# Mutating a nanobody against an ArsR/SmtB family transcription factor

The target is a metalloregulator ArsR/SmtB family transcription factor from Bacillales.

Target sequence: MSDIEQLSEVCKLLGDKMRLTILSLLKERELCVYELVELLQTSQPNVSQHMRKLKAGGLVKETKKSQWVFYSLNMEDKPFLNEFFQYLPSQKEKVDAISCKDLNCCD

Starting nanobody, numbered sequentially along the chain: EVQLVESGGGLVQPGGSLTLSCAASGSISSFGLLAWYRQAPGKKRELVAGIFTSGYTFHMDSVKGRFTISRDNAKNSVYLQMNSLRAEDTAVYYCTAYYLYSPEYGMLEYWGQGTLVTVSS

Computed backbone of the complex, before any changes:
């Protein structure tokens, strides 16, 4: 019932290249909006709009750390999400190359 | 590029059975998710069943126990076995494939043209 409706919504959300890229980046570690803007080479409003959709779809969650907001994959125990996350490719090199000191969202 | 062609639709009496087939023009061995959708007149398209490469399957609640999705990679085909058909199963059924190579390409989505299933006395 809700699982198949959620899966249908997830498939629609993942039809967007930017949202797929965001999820593959978040697979490596949690990221703040400024890191996502740098990694995706797009505007902050565009990233924020995609994050809102991903959050509403249950794919990501927010965590406040001090004055910063970080995003991470939502690790709810739903088998279909686990199946899908397995197919996300590694983005470790891109993520490791970013310095959060340069982006002023960590200490 | 992959093309999907559905077949096996038709007119069937309530309680009857049909097998829908979907043939792919290219290899489907690396598809992430293969699915069947349906759309009845005046209604939203809805996900009916799907199968991941791992073999994990799912079906909407109203078809559980009546419909079974399967795949045959050697024939580049996906099937929907429909048993105990009801009038509310009347719809155009679409074969769909979701292809996940990498984020740079996005999730590629392929749809067939649809096959009509009519369940009527």
């Amino acid at each position: 019932m809700s699982d198949i409706e959620q899966l249908s919504e997830v498939c629609k959300l993942l039809g967007d290249k930017m949202r797929l890229t965001i999820l593959s980046l978040l697979k490596e570690r949690e990221l703040c909006v400024y890191e996502l803007v740098e990694l995706l080479q797009t505007s902050q409003p565009n990233v924020s709009q995609h994050m809102r959709k991903l959050k509403a779809g249950g794919l990501v969650k927010e965590t406040k750390k001090s004055q910063w907001v970080f995003y991470s994959l939502n690790m709810e125990d739903k088998p279909f999400l686990n199946e899908f996350f397995q197919y996300l490719p590694s983005q470790k090199e891109k993520v490791d190359a970013i310095s959060c000191k340069d982006l002023n969202c960590c200490d | 590029e992959v093309q999907l062609v559905e077949s096996g639709g038709g007119l069937v009496q309530p309680g009857g059975s049909l097998t829908l087939s979907c043939a792919a023009s290219g290899s489907i061995s690396s598809f992430g998710l293969l699915a069947w959708y349906r759309q009845a007149p005046g209604k939203k398209r809805e996900l009916v069943a799907g199968i991941f490469t791992s073999g994990y399957t799912f079906h909407m609640d109203s078809v559980k126990g009546r419909f079974t999705i399967s795949r045959d990679n050697a024939k580049n085909s996906v099937y929907l076995q429909m048993n105990s058909l009801r009038a509310e199963d009347t719809a155009v059924y679409y074969c769909t494939a979701y292809y996940l190579y990498s984020p740079e390409y996005g999730m590629l989505e392929y749809w067939g043209q649809g096959t009509l299933v009519t369940v009527s006395s």

All structures and binding outcomes described here are computed rather than measured.

## F52L and Y105L

Applied to the starting nanobody, our first template, F52L and Y105L together are predicted to be detrimental to binding. In the template, F52 of CDR2 rests against target E83, while Y105 of CDR3 only grazes target K17. The variant cannot be placed reliably on the target, so its contacts are unknown, and neither mutation can be blamed alone. The template is kept.

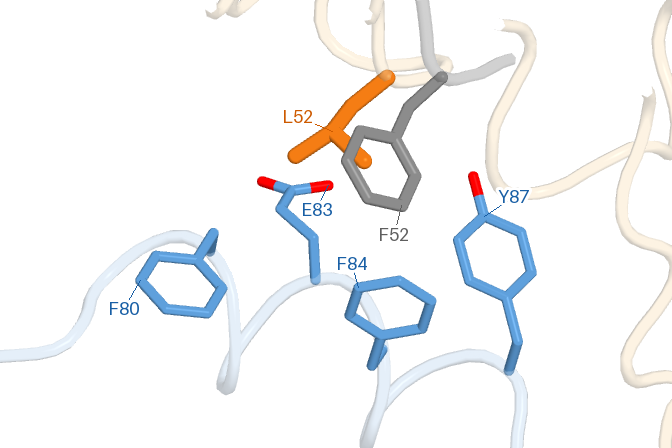
F52L near target F80, E83, F84 and Y87, with the old side chain in gray, the new one in orange and target residues in blue. In every panel, a dashed line is a polar contact in that particular model; the text follows the consensus of the predictions, so the two can differ.

## Y98F and L100F

The Y98F/L100F variant behaves in the prediction as a binder equivalent to the template. Both positions lie in CDR3. F98 keeps the contact that tyrosine makes with target C11, suggesting that the hydroxyl is dispensable. F100 reaches target F84 as well as Y87, which leucine already touches. Elsewhere, binder F52 gains target F80, and binder M107 forms a backbone hydrogen bond with target L14. These additions bring no clear advantage, and neither mutation is carried forward.

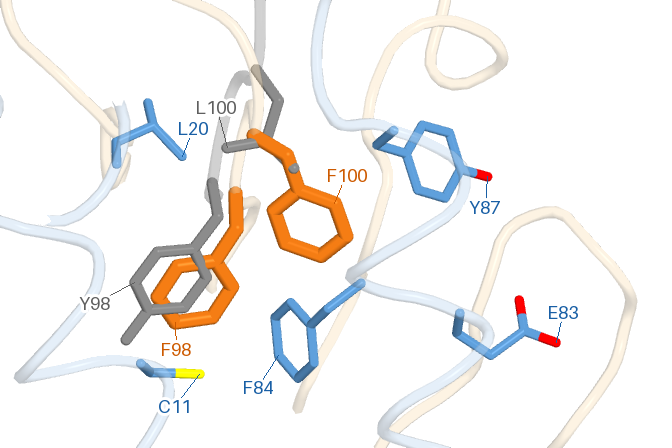
Y98F and L100F with target C11, L20, E83, F84 and Y87.

## F52I

The F52I variant's predicted affinity sinks below the template's. The phenylalanine that lies against target E83 gives way to a smaller, β-branched side chain, and no dependable binding arrangement emerges. Since isoleucine is also hydrophobic, the position probably needs the size or flat face of the ring. F52 stays.

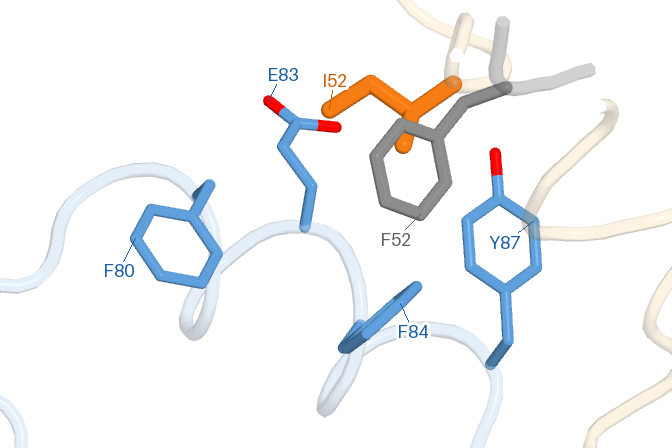
F52I beside target F80, E83, F84 and Y87.

## L100Y

The computed effect of L100Y on binding is detrimental. Leucine sits against target Y87, whereas the tyrosine variant has no well-defined position on the target. A ring is tolerated here in the Y98F/L100F variant, so the difficulty may lie in accommodating tyrosine's polar hydroxyl, although the accompanying Y98F makes that comparison imperfect. L100 is retained.

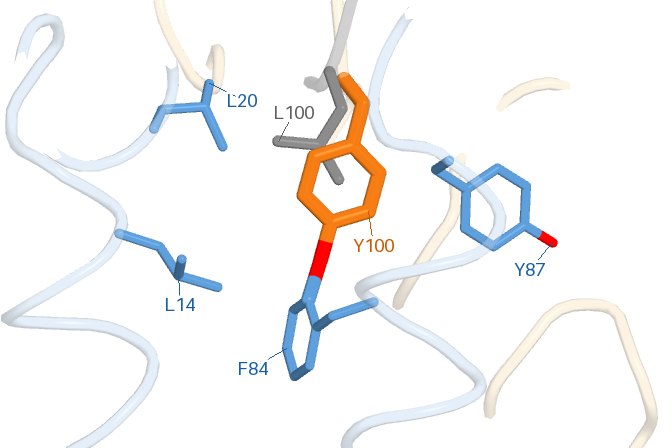
L100Y with target L14, L20, F84 and Y87.

## L100P

Swapping in L100P is expected to leave the nanobody a much weaker binder. Again, the modelled complex is too uncertain to supply new contacts. Proline lacks the reach that brings leucine to target Y87, and it also restricts the backbone and removes an amide hydrogen. A distorted CDR3 could therefore explain why it costs more than tyrosine. The template is unchanged.

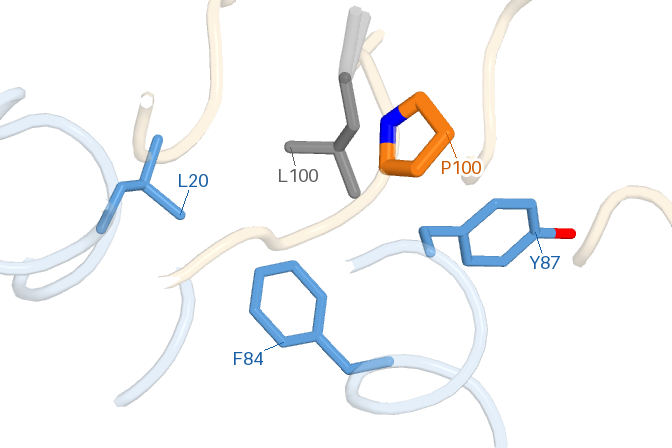
L100P, with the variant laid onto the template's pose, near target L20, F84 and Y87.

## E104P

Applied to the template, E104P is predicted to be neutral for binding. E104, in CDR3, makes a backbone hydrogen bond to target K17 and a salt bridge with target K94. Proline loses both and merely brushes K17. These polar interactions may contribute little net energy, as is common where water competes for them. The mutation is not adopted.

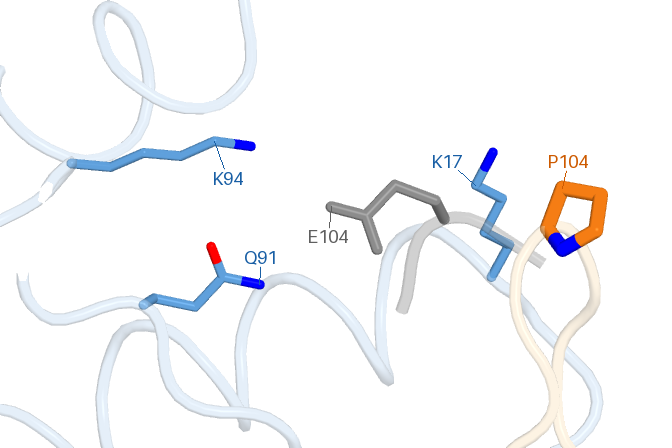
E104P with target K17, Q91 and K94.

## F58L and M107Y

The F58L/M107Y variant's predicted affinity rises above the template's. In CDR2, F58 contacts target I4 and L7, while its replacement contacts L7 and F80. In CDR3, M107 lies against target L14 and F84, while tyrosine lies against L14 and G15 and hydrogen-bonds to the backbone of C11.

Other binder residues gain contacts too: L33 meets target L7, and F52 meets target L7 and F80. The nanobody seems to settle more closely onto the hydrophobic faces of the target's helices, although this variant alone cannot show which mutation is responsible. It becomes the template.

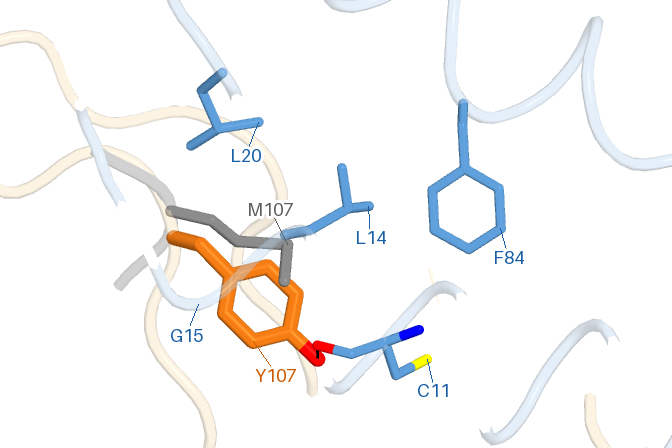
M107Y among target C11, L14, G15, L20 and F84.

## L33I

Variant L33I is modelled as a compromised binder relative to the new template. L33, in CDR1, rests on target L7, but isoleucine only skims L7, C11 and F84. The two side chains are isomers, so moving the branch toward the backbone probably spoils the fit. A new contact between binder L58 and target D3 does not make up the difference, and L33 stays.

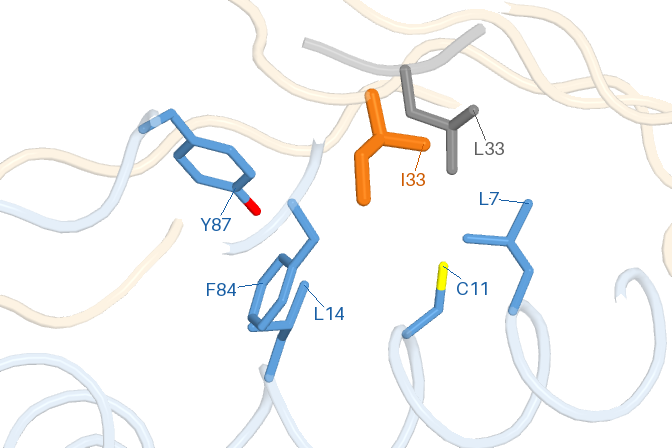
L33I with target L7, C11, L14, F84 and Y87.

## S54T

The predicted effect of S54T on binding is neutral. Serine at this CDR2 position hydrogen-bonds to target E83. Threonine preserves the bond and adds some packing against the same residue. The shared hydroxyl plausibly explains the equivalence, with the extra methyl group tolerated but of little use. The template keeps serine.

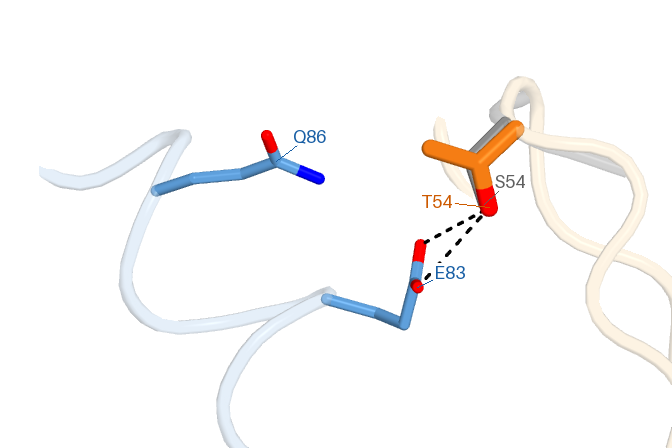
S54T beside target E83 and Q86.

## Y98E

Swapping in Y98E is expected to make the nanobody a far weaker binder. Tyrosine lies against target C11, whereas glutamate forms a salt bridge with target K94 in a different binding arrangement. A carboxylate is probably ill suited to the largely nonpolar surface around C11, and the new ion pair does not compensate for leaving it. Y98 is retained.

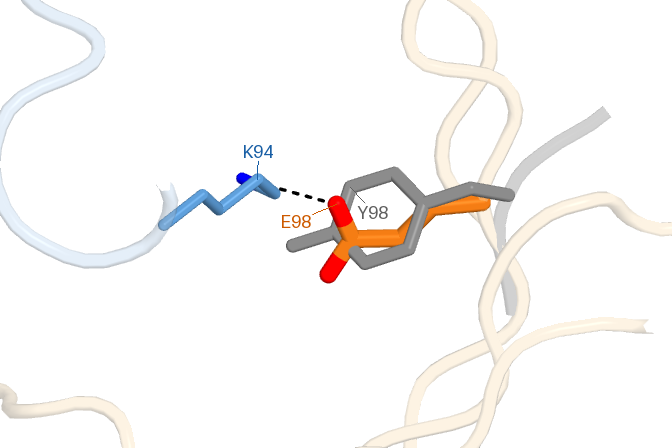
Y98E and target K94, with the template laid onto the variant's pose.

## Y107M

Applied to the template, Y107M is predicted to be strongly beneficial for binding. Tyrosine's hydrogen bond to the backbone of target C11 and its contact with G15 disappear. Methionine instead fits against C11 and L14, and binder L58 gains target D3. A flexible, nonpolar chain may suit this patch better than a rigid ring, even one that makes a hydrogen bond.

This variant becomes the template. Because it restores the starting residue at 107, it also separates the earlier pair: the predicted gain from F58L/M107Y comes from F58L, with tyrosine holding it back.

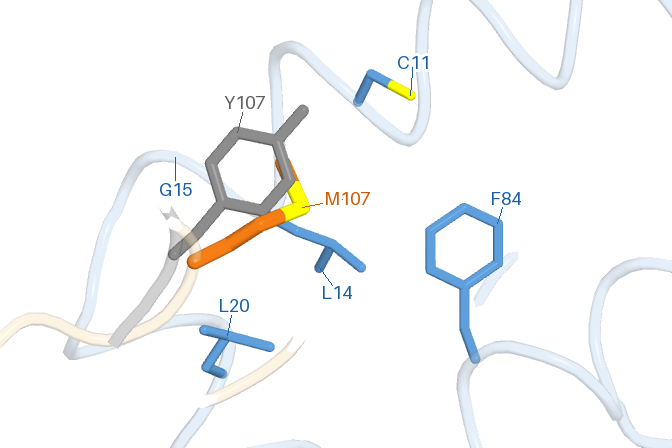
Y107M among target C11, L14, G15, L20 and F84.

## L33H and Y98I

The L33H/Y98I variant behaves in the prediction as a severely compromised binder. In the current template, L33 lightly touches target L7, C11 and F84, and Y98 rests on C11. The variant yields no trustworthy complex. Introducing a polar ring near this hydrophobic patch and removing the neighbouring tyrosine could both be harmful, but their effects cannot be separated. Neither mutation is kept.

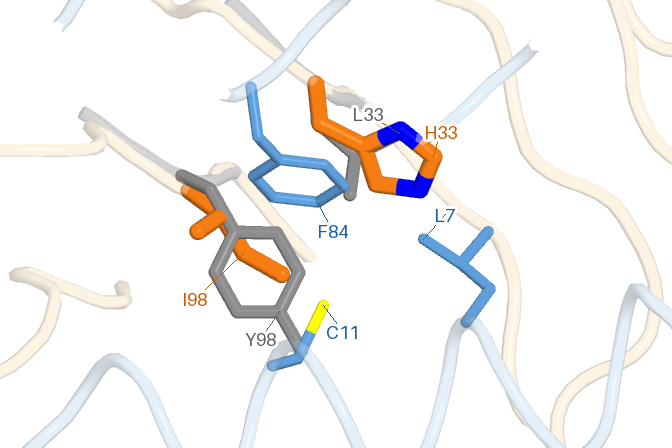
L33H and Y98I, with the variant laid onto the template's pose, near target L7, C11 and F84.

## G106Y

The G106Y variant's computed affinity falls below the template's. Glycine in CDR3 makes only glancing contact with target K17 and L20. Tyrosine presses against K17, but binder Y101 loses its contact with target P89, and binder P103 loses its backbone hydrogen bond to K17. The added bulk, or the loss of glycine's backbone freedom, appears to disturb the rest of the loop. G106 stays.

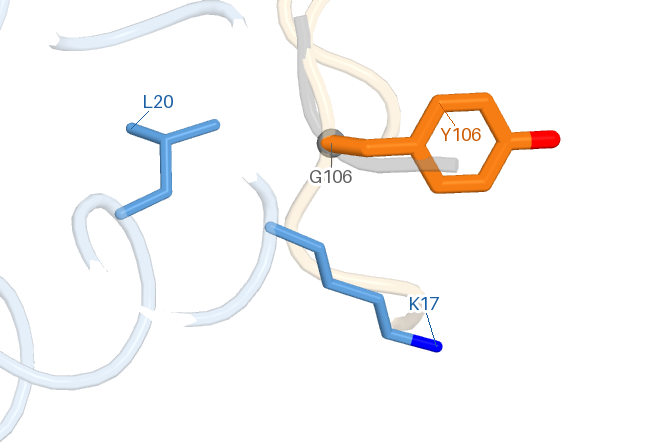
G106Y beside target K17 and L20.

## L33M and Y98V

The predicted effect of L33M with Y98V is strongly detrimental. M33 engages target L7 more fully than leucine does, but V98 has no persistent contact to replace that of tyrosine with C11. Binder Y56 gains target E83, while framework residue M60 loses target I4. The outcome fits a need for a ring at 98, although L33M may share the responsibility. The template is unchanged.

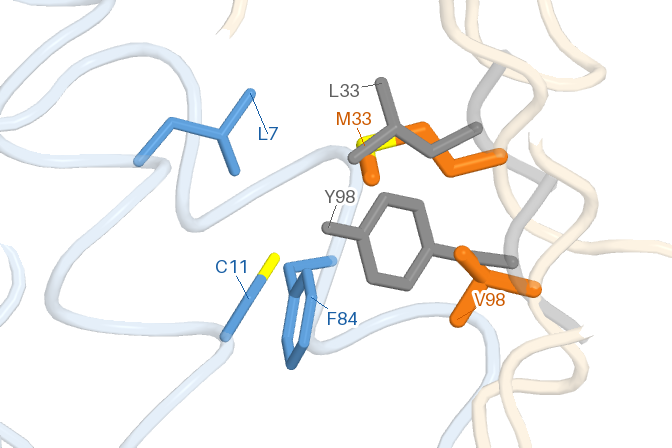
L33M and Y98V with target L7, C11 and F84.

## F52N and M107S

Swapping in F52N and M107S is expected to leave a much weaker binder. In the template, F52 spans target L7, F80, E83 and F84, and M107 covers C11 and L14. Both replacements are smaller and polar, and the variant's placement on the target is uncertain. Lost hydrophobic packing is the likely cause, though each mutation's share is unknown. Both are discarded.

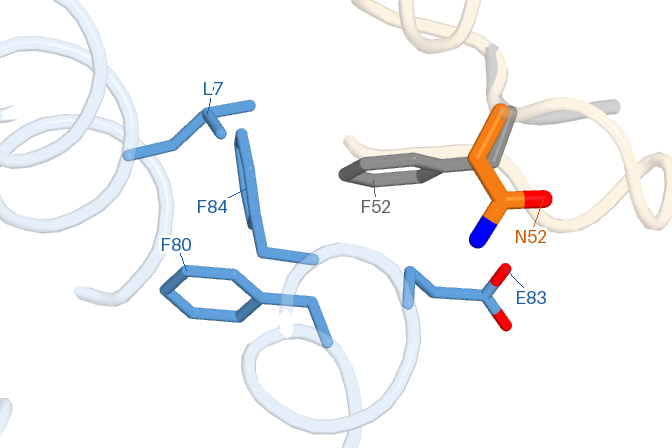
F52N, with the variant laid onto the template's pose, near target L7, F80, E83 and F84.

## T53E and Y56G

Applied together, the CDR2 mutations T53E and Y56G are predicted to be neutral for binding. Glutamate, like threonine, hydrogen-bonds to target Y87, while glycine gives up tyrosine's contact with target F80. Either that contact matters little or T53E offsets its loss; the contacts do not say which. Neither mutation is carried forward.

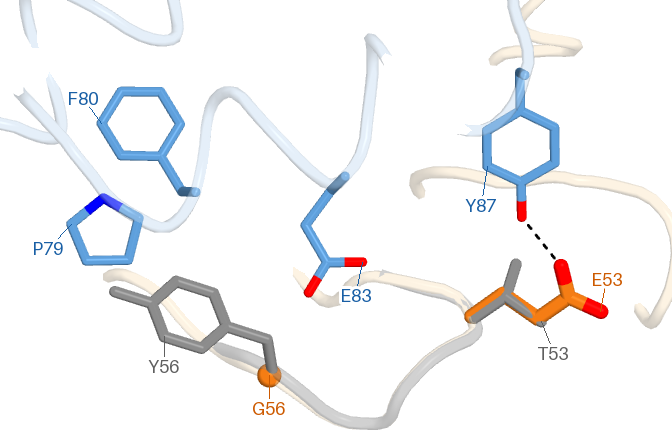
T53E and Y56G with target P79, F80, E83 and Y87.

## The final design and what the target favors

The best design is the template obtained with Y107M, which differs from the starting nanobody only by F58L. It is predicted to bind far better than the start, with moderate confidence in the modelled interface.

Final sequence: EVQLVESGGGLVQPGGSLTLSCAASGSISSFGLLAWYRQAPGKKRELVAGIFTSGYTLHMDSVKGRFTISRDNAKNSVYLQMNSLRAEDTAVYYCTAYYLYSPEYGMLEYWGQGTLVTVSS

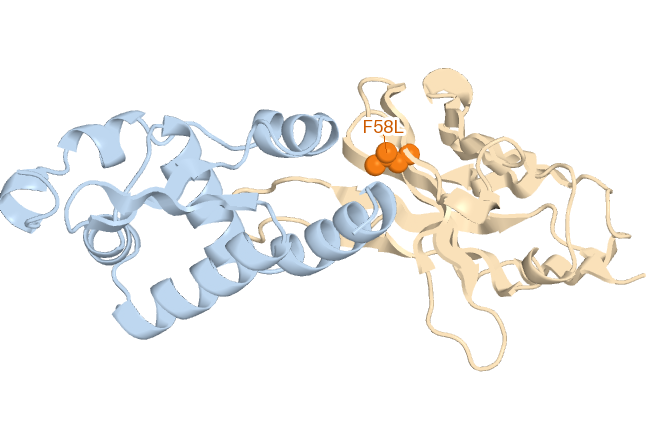
The whole final complex, with the target in pale blue, the binder in pale orange and the F58L side chain as orange spheres.

The predictions favor a binder that covers the helical surface formed by target I4, L7, C11, L14, F80, F84 and Y87 with well-fitted, largely nonpolar side chains. In CDR2, this means phenylalanine at 52 and leucine rather than phenylalanine at 58, both against target L7 and F80. In CDR3, it means an aromatic ring at 98 over target C11, methionine at 107 against C11 and L14, and leucine, or perhaps phenylalanine, at 100 against F84 and Y87. Leucine is also preferred at binder position 33. Framework residues L47 and M60 contact target I4, but their importance is untested.

The polar contacts appear more permissive. Binder position 54 accepts serine or threonine as a partner for target E83, position 53 can bond to target Y87 through threonine or glutamate, and position 104 tolerates proline.

The predictions disfavor isoleucine at binder positions 33 and 52, glutamate at 98, proline at 100, and tyrosine at 100, 106 or 107. They also disfavor the paired mutations that remove the ring at 52 or 98. On this target, they give little reason to trade a good hydrophobic fit for an extra hydrogen bond or salt bridge.